The target is a carboxypeptidase regulatory-like domain-containing protein from Methylococcaceae.

Target sequence: MKTQFQIILLIVTFLSGNAAFAESTALQPQAQGDITFVSGGVGLDEVDAIHSLKPNYNLHLLFAISSGKYLSDIEVAIFDKKGNGYLQAVSLGPFMLVNLKPGSYYVKAQLDGKAIKKKVTVTGHKATSVSFIWPHE

Starting antibody Fv, numbered sequentially along each chain: VH: QVQLVQSGAELKKPGSSVKVSCKASGYDFDQSFHNWVKQAPGQGLEWIGRIYARIELAHYNQDFKDKATLTVDKSTNTAYMELSSLRSEDTAVYYCARSILFTPSDWGQGTLVTVSS VL: DIQMTQSPSTLSASVGDRVTITCKASENIDDDLSWYQQKPGKAPKLLIYGADYLETGVPSRFSGSGSGTDFTLTISSLQPDDFATYYCGQQYGRVYTFGQGTKVEVK

In silico complex, binder last:
């Protein structure tokens, strides 16, 4: 009589392991060389995850149109004045968080081929926040 | 060292399709953009589109959106371009090229596709 | 689409000459311009990116300049290996486009 009750409980608990799948690749930190980054913010739970991750990154990028609509699938490149490349990726949501060595960089973001390029300065202490705002899609 | 090795020349009949491969080595394929470029005989260069391998996000020249389909196989580090409904004006050398800072930088050797009756 | 117009279409030159090729964009492309060299039966080779950055391994006799709409490739002293066709390309617009090419041939 004793062994039957424990087997039923274990089967139900094991099948509820969906938490690992909820932490999708879109919100996991990635690397290119020495550069770490993460992107996301599609939906409320991803926005919360992005906010919790912000302290680990010294460059915070936002992508939107002038109406305030947030954008995803933005092609991003980060390079310096000498043309050295540091990051080449696609942002999977309206937020991209990047960790760079302190210095001066260019960040180029493309919405469906339309580019905006901004010079940014990254410091060792305070995060730099930059918005990329297109007039329309 | 960066290498892009393309599949061999193809001789095709009008109305058929062809799939050109581009096998990459020496860089992070998943976090790279791959372009495809057409060069018709005696002509200049015409950009077809690009694909970002990690999420398979493709962008096309509007002139090719009904002609070309870009795909990848991440397990083999290979980019593909399929051309459908082939016509004589599709006769060209087709190049793959990976981007650095959005610039097509490292190029494959090219694949001649000949379409003739 | 952004149209790229190269001048001249063909250029005859001798070894040692200073060669200048121009490329004009139909609208502002900032500095999102590249220069390529192509020899018969070969893939294009990137020489210059971002209008004026020399690609690794490219001889220093090649240089690029310009921004906005007007761009120049210069070969300071032409060498035998430099007889080829040259293309400009832009990566600013939705559709990447190239100039029609400039053939540099033996005088």
């Amino acid at each position: 009589m004793k062994t039957q009750f424990q087997i039923i409980l274990l089967i139900v608990t094991f099948l509820s392991g969906n938490a690992a799948f909820a932490e999708s690749t879109a919100l996991q930190p990635q690397a290119q060389g020495d550069i770490t980054f993460v992107s996301g913010g599609v939906g409320l739970d991803e926005v919360d995850a992005i906010h919790s991750l912000k302290p680990n990154y010294n460059l915070h990028l936002l992508f939107a149109i002038s109406s305030g609509k947030y954008l995803s699938d933005i092609e991003v490149a980060i390079f310096d004045k000498k043309g050295n490349g540091y990051l080449q990726a696609v942002s999977l949501g309206p937020f991209m968080l990047v960790n760079l060595k302190p210095g001066s960089y260019y960040v180029k973001a493309q919405l469906d081929g339309k580019a905006i390029k901004k010079k940014v300065t990254v410091t060792g202490h305070k995060a730099t926040s930059v918005s990329f705002i297109w007039p329309h899609e | 060292q960066v290498q892009l090795v393309q599949s061999g020349a193809e001789l095709k009949k009008p109305g058929s399709s062809v799939k050109v491969s581009c096998k990459a080595s020496g860089y992070d394929f998943d976090q790279s953009f791959h372009n495809w470029v057409k060069q018709a005989p005696g002509q200049g260069l015409e950009w077809i589109g690009r694909i970002y391998a990690r999420i398979e996000l493709a962008h096309y020249n509007q002139d090719f959106k009904d002609k070309a389909t870009l795909t990848v196989d991440k397990s083999t580090n290979t980019a593909y371009m399929e051309l459908s409904s082939l016509r004589s004006e599709d006769t060209a050398v087709y190049y793959c090229a990976r981007s650095i800072l959005f610039t097509p930088s490292d190029w494959g050797q090219g694949t001649l596709v000949t379409v003739s009756s | 689409d952004i149209q790229m117009t190269q001048s001249p279409s063909t250029l005859s030159a001798s070894v040692g000459d200073r060669v200048t090729i121009t490329c004009k964009a139909s609208e502002n492309i900032d500095d999102d311009l590249s220069w390529y060299q192509q020899k018969p039966g070969k893939a294009p080779k990137l020489l210059i990116y971002g209008a004026d950055y020399l690609e690794t391994g490219v001889p220093s006799r090649f240089s690029g300049s310009g921004s906005g709409t007007d761009f120049t490739l210069t070969i300071s002293s032409l060498q035998p290996d430099d007889f080829a066709t040259y293309y400009c390309g832009q990566q600013y617009g939705r559709v990447y486009t190239f100039g029609q090419g400039t053939k540099v041939e033996v005088k």

All structures, and all gains or losses in binding, are computed rather than measured.

Heavy-chain Tyr52 in CDR-H2 rests against target Ala89 and Val90. Heavy-chain Phe102 in CDR-H3 covers target Glu75, Val76, Ala77, Lys108 and Gln110, and its backbone hydrogen-bonds to Gln88. Is Y52K with F102Y a predicted improvement over the starting design?

Prediction: No, it is a large step backward, and no reliable pose emerges. Burying a charge or an extra hydroxyl may be costly, but neither mutation can be blamed alone.

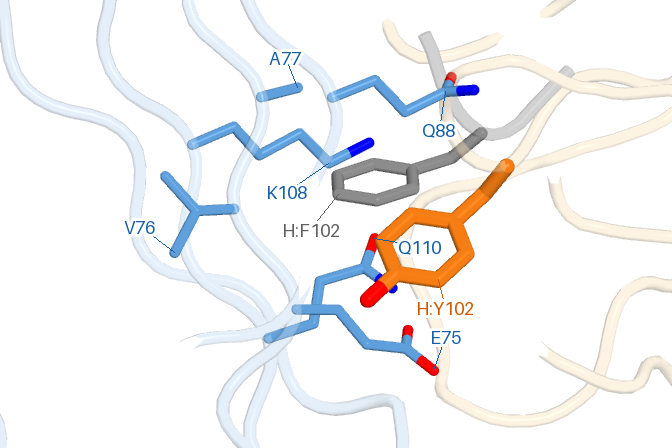
Heavy-chain F102Y is overlaid on the earlier pose, with the old side chain gray, the new one orange and target residues, including Glu75, Ala77 and Lys108, blue. Only one of the repeated predictions is pictured each time, with dashes for its possible hydrogen bonds; the discussion ignores those that don't recur across predictions.

Heavy-chain Arg50 in CDR-H2 forms a salt bridge with target Glu75. Is the R50G candidate worth pursuing?

Prediction: No, it is expected to bind far worse, and its placement is uncertain. Glycine offers neither charge nor reach, so the lost ion pair is the likely cause.

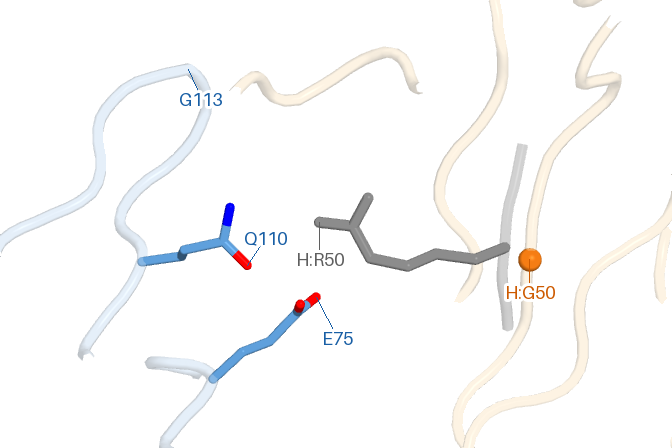
Heavy-chain R50G is shown with target Glu75, Gln110 and Gly113.

Heavy-chain Ser32 in CDR-H1 makes no lasting target contact, while heavy-chain Phe102 lies across the target's strands. Does S32K with F102V cost any predicted binding?

Prediction: Yes, modelled binding falls. Lys32 makes no lasting contact either, and Val102 only grazes target Glu75, Gln88 and Gln110. Heavy-chain His59 and Ser99 lose their hydrogen bonds to the target. Valine is probably too small to replace the ring, though S32K may contribute.

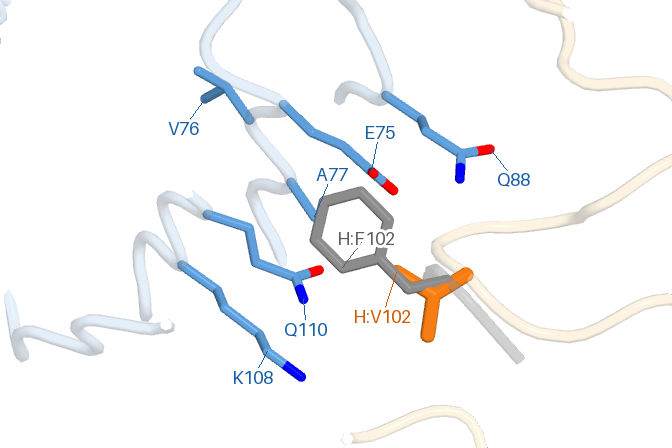
Heavy-chain F102V is shown with target Glu75, Ala77, Gln88 and Gln110.

Heavy-chain Arg54 in CDR-H2 leans on target Gln30. A colleague expects R54L to bind more poorly than the starting design. Do the predictions agree?

Prediction: No, it is computed to bind more strongly and becomes the best design so far. Leu54 meets target Thr25, and heavy-chain Phe33 reaches target Ala89. Light-chain Gly93 and Arg94 gain hydrogen bonds to target Gln110 and Asp73, respectively. Arg54 had no salt bridge with the target, so a nonpolar side chain that sheds water more easily may suit this spot.

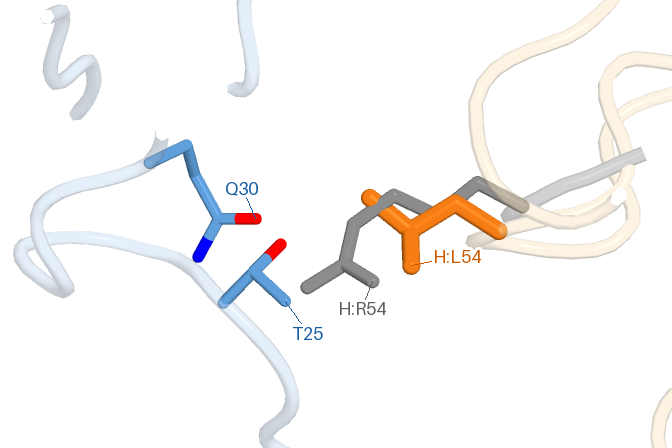
Heavy-chain R54L is shown with target Thr25 and Gln30.

Heavy-chain Ile100 in CDR-H3 just brushes target Gln88, and light-chain Asp32 in CDR-L1 forms salt bridges with target Lys108 and Lys117. Does I100W with D32S weaken or strengthen predicted binding?

Prediction: It strengthens it, and both mutations are carried forward. Trp100 spreads over target Gly85, Leu87 and Gln88, while Ser32 hydrogen-bonds to target Lys108. Among other shifts, heavy-chain Tyr52 gains a hydrogen bond to the backbone of target Val90. The broad indole ring plausibly helps, though this candidate cannot separate the two mutations.

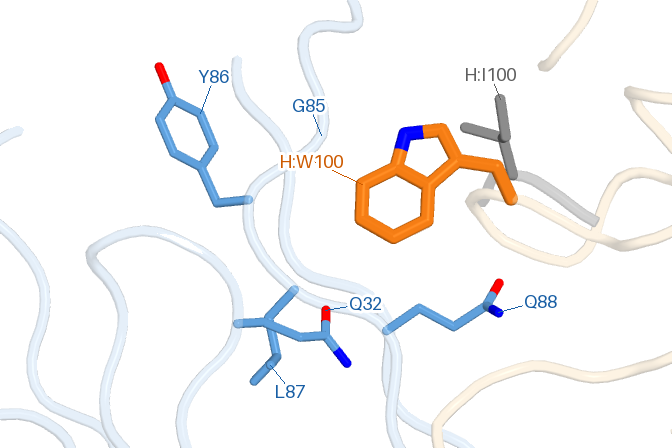
Heavy-chain I100W is shown with target Gly85, Tyr86, Leu87 and Gln88.

Light-chain Tyr92 in CDR-L3 sits against target Ala115. Is Y92K expected to make the binder stickier?

Prediction: No, it is modelled as about equally sticky and is not kept. Lys92 skims target Gln110 and Gly113, and some heavy-chain contacts lapse. The ring's contact with Ala115 seems dispensable.

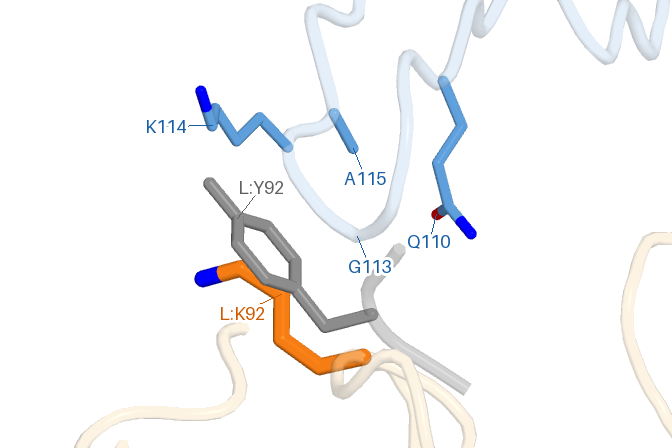
Light-chain Y92K is shown with target Gln110, Gly113, Lys114 and Ala115.

Heavy-chain Trp100 lies along target Gly85, Leu87 and Gln88. Is the reversion W100I a predicted improvement over the best design so far?

Prediction: No, it is a step backward, so tryptophan stays. Ile100 hardly reaches target Gln88, and heavy-chain Tyr52 loses its hydrogen bond, although light-chain Asp30 gains a salt bridge with target Lys117. Because light-chain Ser32 remains, this isolates a benefit of tryptophan, probably its wider contact surface.

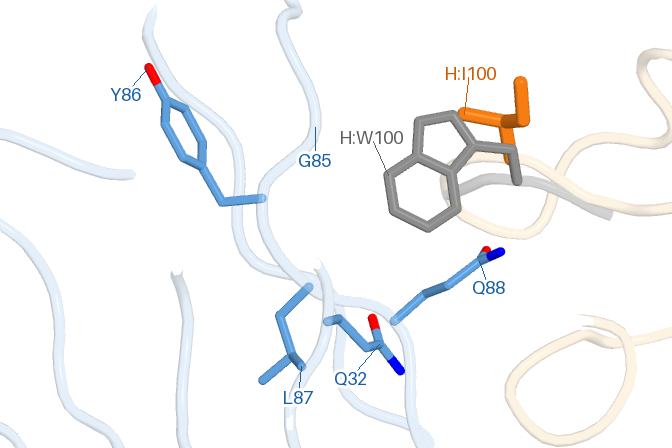
Heavy-chain W100I is shown with target Gly85, Leu87 and Gln88.

Heavy-chain Glu56 in CDR-H2 has no persistent target contact. Is E56G worth pursuing together with heavy-chain W100I, which again removes the ring beside target Leu87?

Prediction: Not for binding, which is computed to be about unchanged, and neither mutation is kept. Ile100 again only grazes target Gln88, but heavy-chain Phe33, Leu54 and Leu57 gain contacts with target Ala89, Gln30 and Val90, respectively. Glycine may let CDR-H2 settle differently and offset the missing ring.

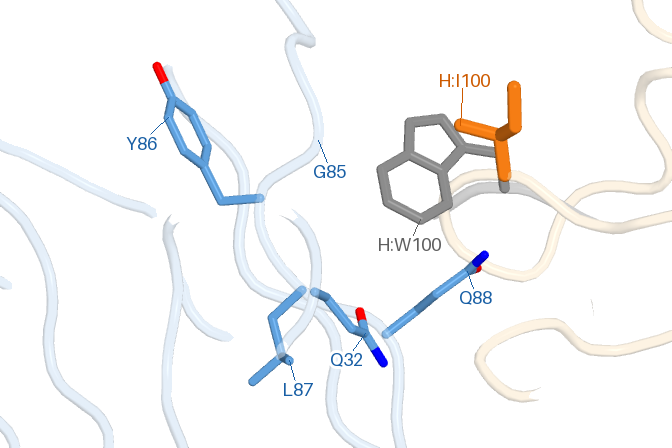
Heavy-chain W100I, from the candidate with E56G, is shown with target Gly85, Leu87 and Gln88.

Heavy-chain Leu57 in CDR-H2 touches target Asp73, and heavy-chain Phe102 covers the patch around target Ala77 and Lys108. Does L57R with F102K cost any predicted binding?

Prediction: Yes, a great deal, and no dependable pose remains. Replacing the ring with a positive charge beside target Lys108 is a plausible cause, but L57R could share the blame.

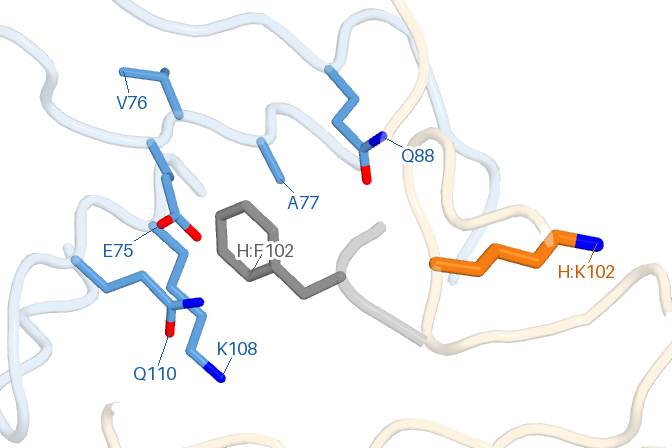
Heavy-chain F102K is overlaid on the earlier pose, with target Glu75, Ala77 and Lys108.

Heavy-chain Phe33 in CDR-H1 presses against target Glu75 and Val90. Is a colleague justified in expecting F33L to bind more poorly than the best design so far?

Prediction: Yes, computed binding is weaker. Leu33 still meets target Glu75 but misses Val90, and heavy-chain Tyr52 loses its hydrogen bond to that valine. Spanning both residues apparently takes the larger, flat ring.

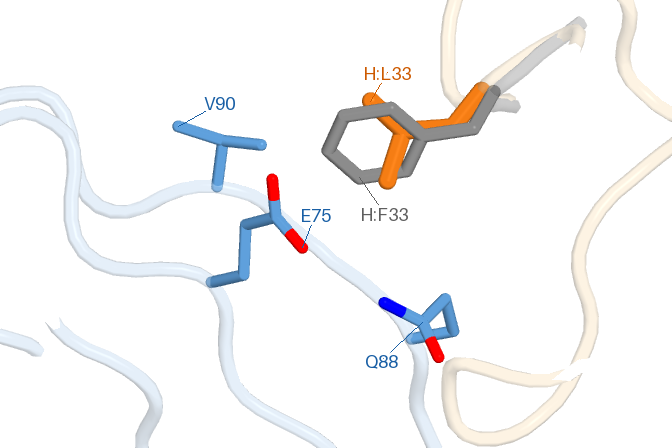
Heavy-chain F33L is shown with target Glu75, Gln88 and Val90.

Heavy-chain Leu57 touches target Asp73. Heavy-chain Leu101 in CDR-H3 rests on target Gly85 and hydrogen-bonds through its backbone to Gln88. Does L57Y with L101M weaken or strengthen predicted binding?

Prediction: It weakens it. Met101 keeps those contacts and adds packing against target Ala77, Phe79 and Gln88, but Tyr57 finds no stable partner and light-chain Tyr92 leaves target Ala115. The losses may outweigh the gains, or flexible methionine may cost more to hold in place.

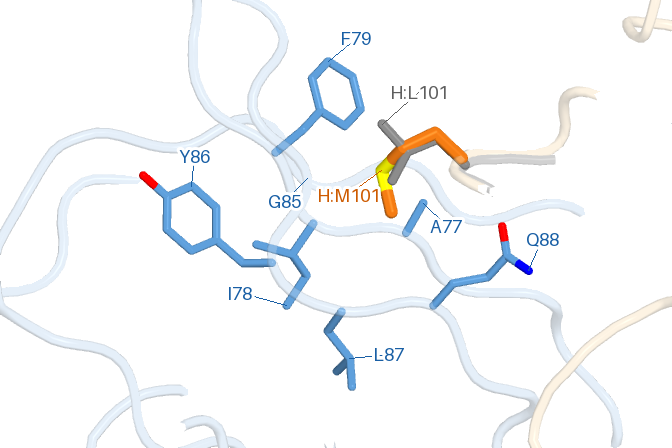
Heavy-chain L101M is shown with target Ala77, Phe79, Gly85 and Gln88.

Heavy-chain Leu101 contacts target Gly85 and Gln88. Light-chain Arg94 in CDR-L3 pairs with target Glu75, hydrogen-bonds to the Asp73 backbone and touches Leu111 and Asp112. Is L101H with R94Y expected to make the binder stickier?

Prediction: No, it is modelled as far less sticky, with no trustworthy pose. Polar histidine may fit the leucine's site poorly, and tyrosine removes a positive charge from an acidic patch. Either could be responsible.

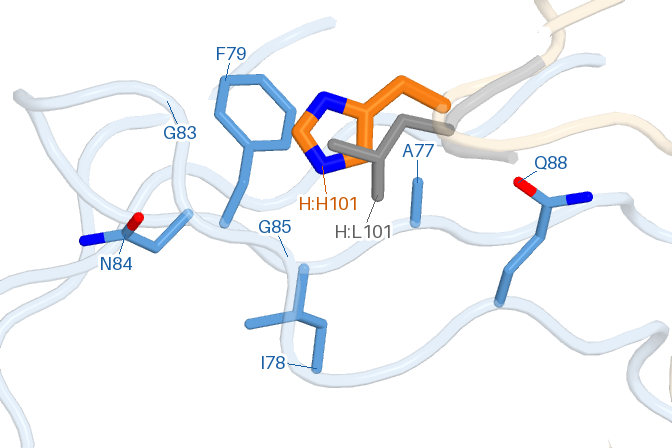
Heavy-chain L101H is shown with target Ala77, Phe79, Gly85 and Gln88.

Heavy-chain Asp28 in CDR-H1 lightly brushes target Ala31, and heavy-chain Ala53 in CDR-H2 has no regular target contact. Is D28V with A53P a predicted improvement over the best design so far?

Prediction: Yes, and both mutations are carried forward. Val28 and Pro53 engage the target no more than their predecessors, and some packing elsewhere is lost, so the contacts do not explain the gain. Proline might stiffen its loop, but that is conjecture.

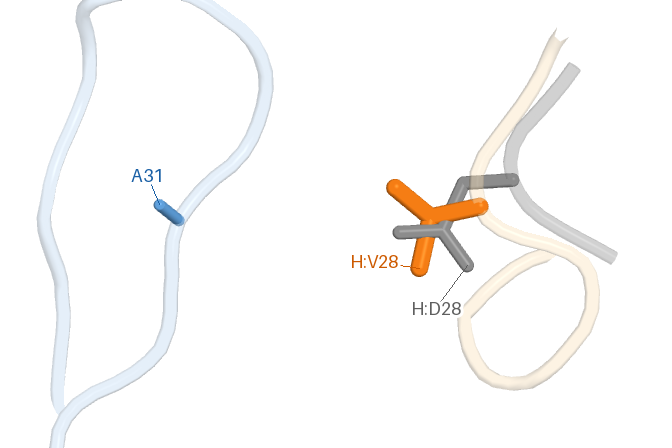
Heavy-chain D28V is shown with target Ala31.

Light-chain Asp30 in CDR-L1 has no lasting target contact. Light-chain Tyr53 in CDR-L2 lies against target Lys81, Lys82 and Gly83 and hydrogen-bonds to the Lys81 backbone. Is D30Y with Y53F worth pursuing?

Prediction: Not for binding, which is expected to stay about the same, and the pair is set aside. Tyr30 finds no partner, while Phe53 keeps the packing without the hydrogen bond. The hydroxyl therefore appears to add little.

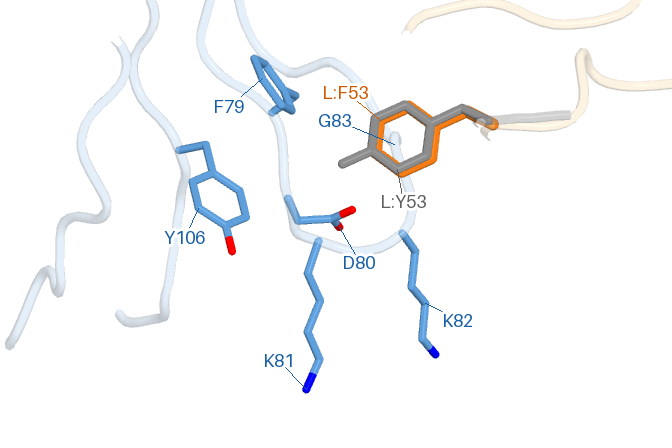
Light-chain Y53F is shown with target Lys81, Lys82 and Gly83.

The best design overall carries heavy-chain D28V, A53P, R54L and I100W with light-chain D32S. It is predicted to bind far better than the start, through a confidently modelled interface.

Final sequence: VH: QVQLVQSGAELKKPGSSVKVSCKASGYVFDQSFHNWVKQAPGQGLEWIGRIYPLIELAHYNQDFKDKATLTVDKSTNTAYMELSSLRSEDTAVYYCARSWLFTPSDWGQGTLVTVSS VL: DIQMTQSPSTLSASVGDRVTITCKASENIDDSLSWYQQKPGKAPKLLIYGADYLETGVPSRFSGSGSGTDFTLTISSLQPDDFATYYCGQQYGRVYTFGQGTKVEVK

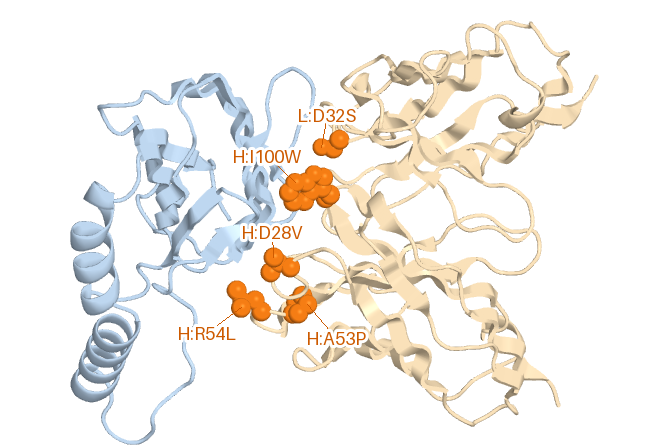
The final complex is shown with the target pale blue, the binder pale orange and the side chains that differ from the start as orange spheres.

The predictions favor a binder that covers this target's strands with aromatic and nonpolar side chains and supplies a positive partner for target Glu75. Single mutations support heavy-chain Arg50 for that charge, Phe33 and Trp100 for broad rings, and leucine over arginine at position 54, although E56G appears able to offset losing the tryptophan.

Heavy-chain Leu101 and Phe102, whose backbones hydrogen-bond to target Gln88, also look worth keeping, as does light-chain Arg94 near the target's acidic residues. That evidence comes only from paired mutations, as does the support for heavy-chain Val28 and Pro53 and light-chain Ser32. In the final model, light-chain Asp31 pairs with target Lys108 and Lys117, while light-chain Tyr49 and Tyr53 lie against the target loop around Gly83.

Light-chain positions 30, 53 and 92 seem to tolerate the changes tried. The predictions argue against removing heavy-chain Arg50 or shrinking heavy-chain Phe33 and, more tentatively, against making heavy-chain Phe102 smaller, more polar or charged.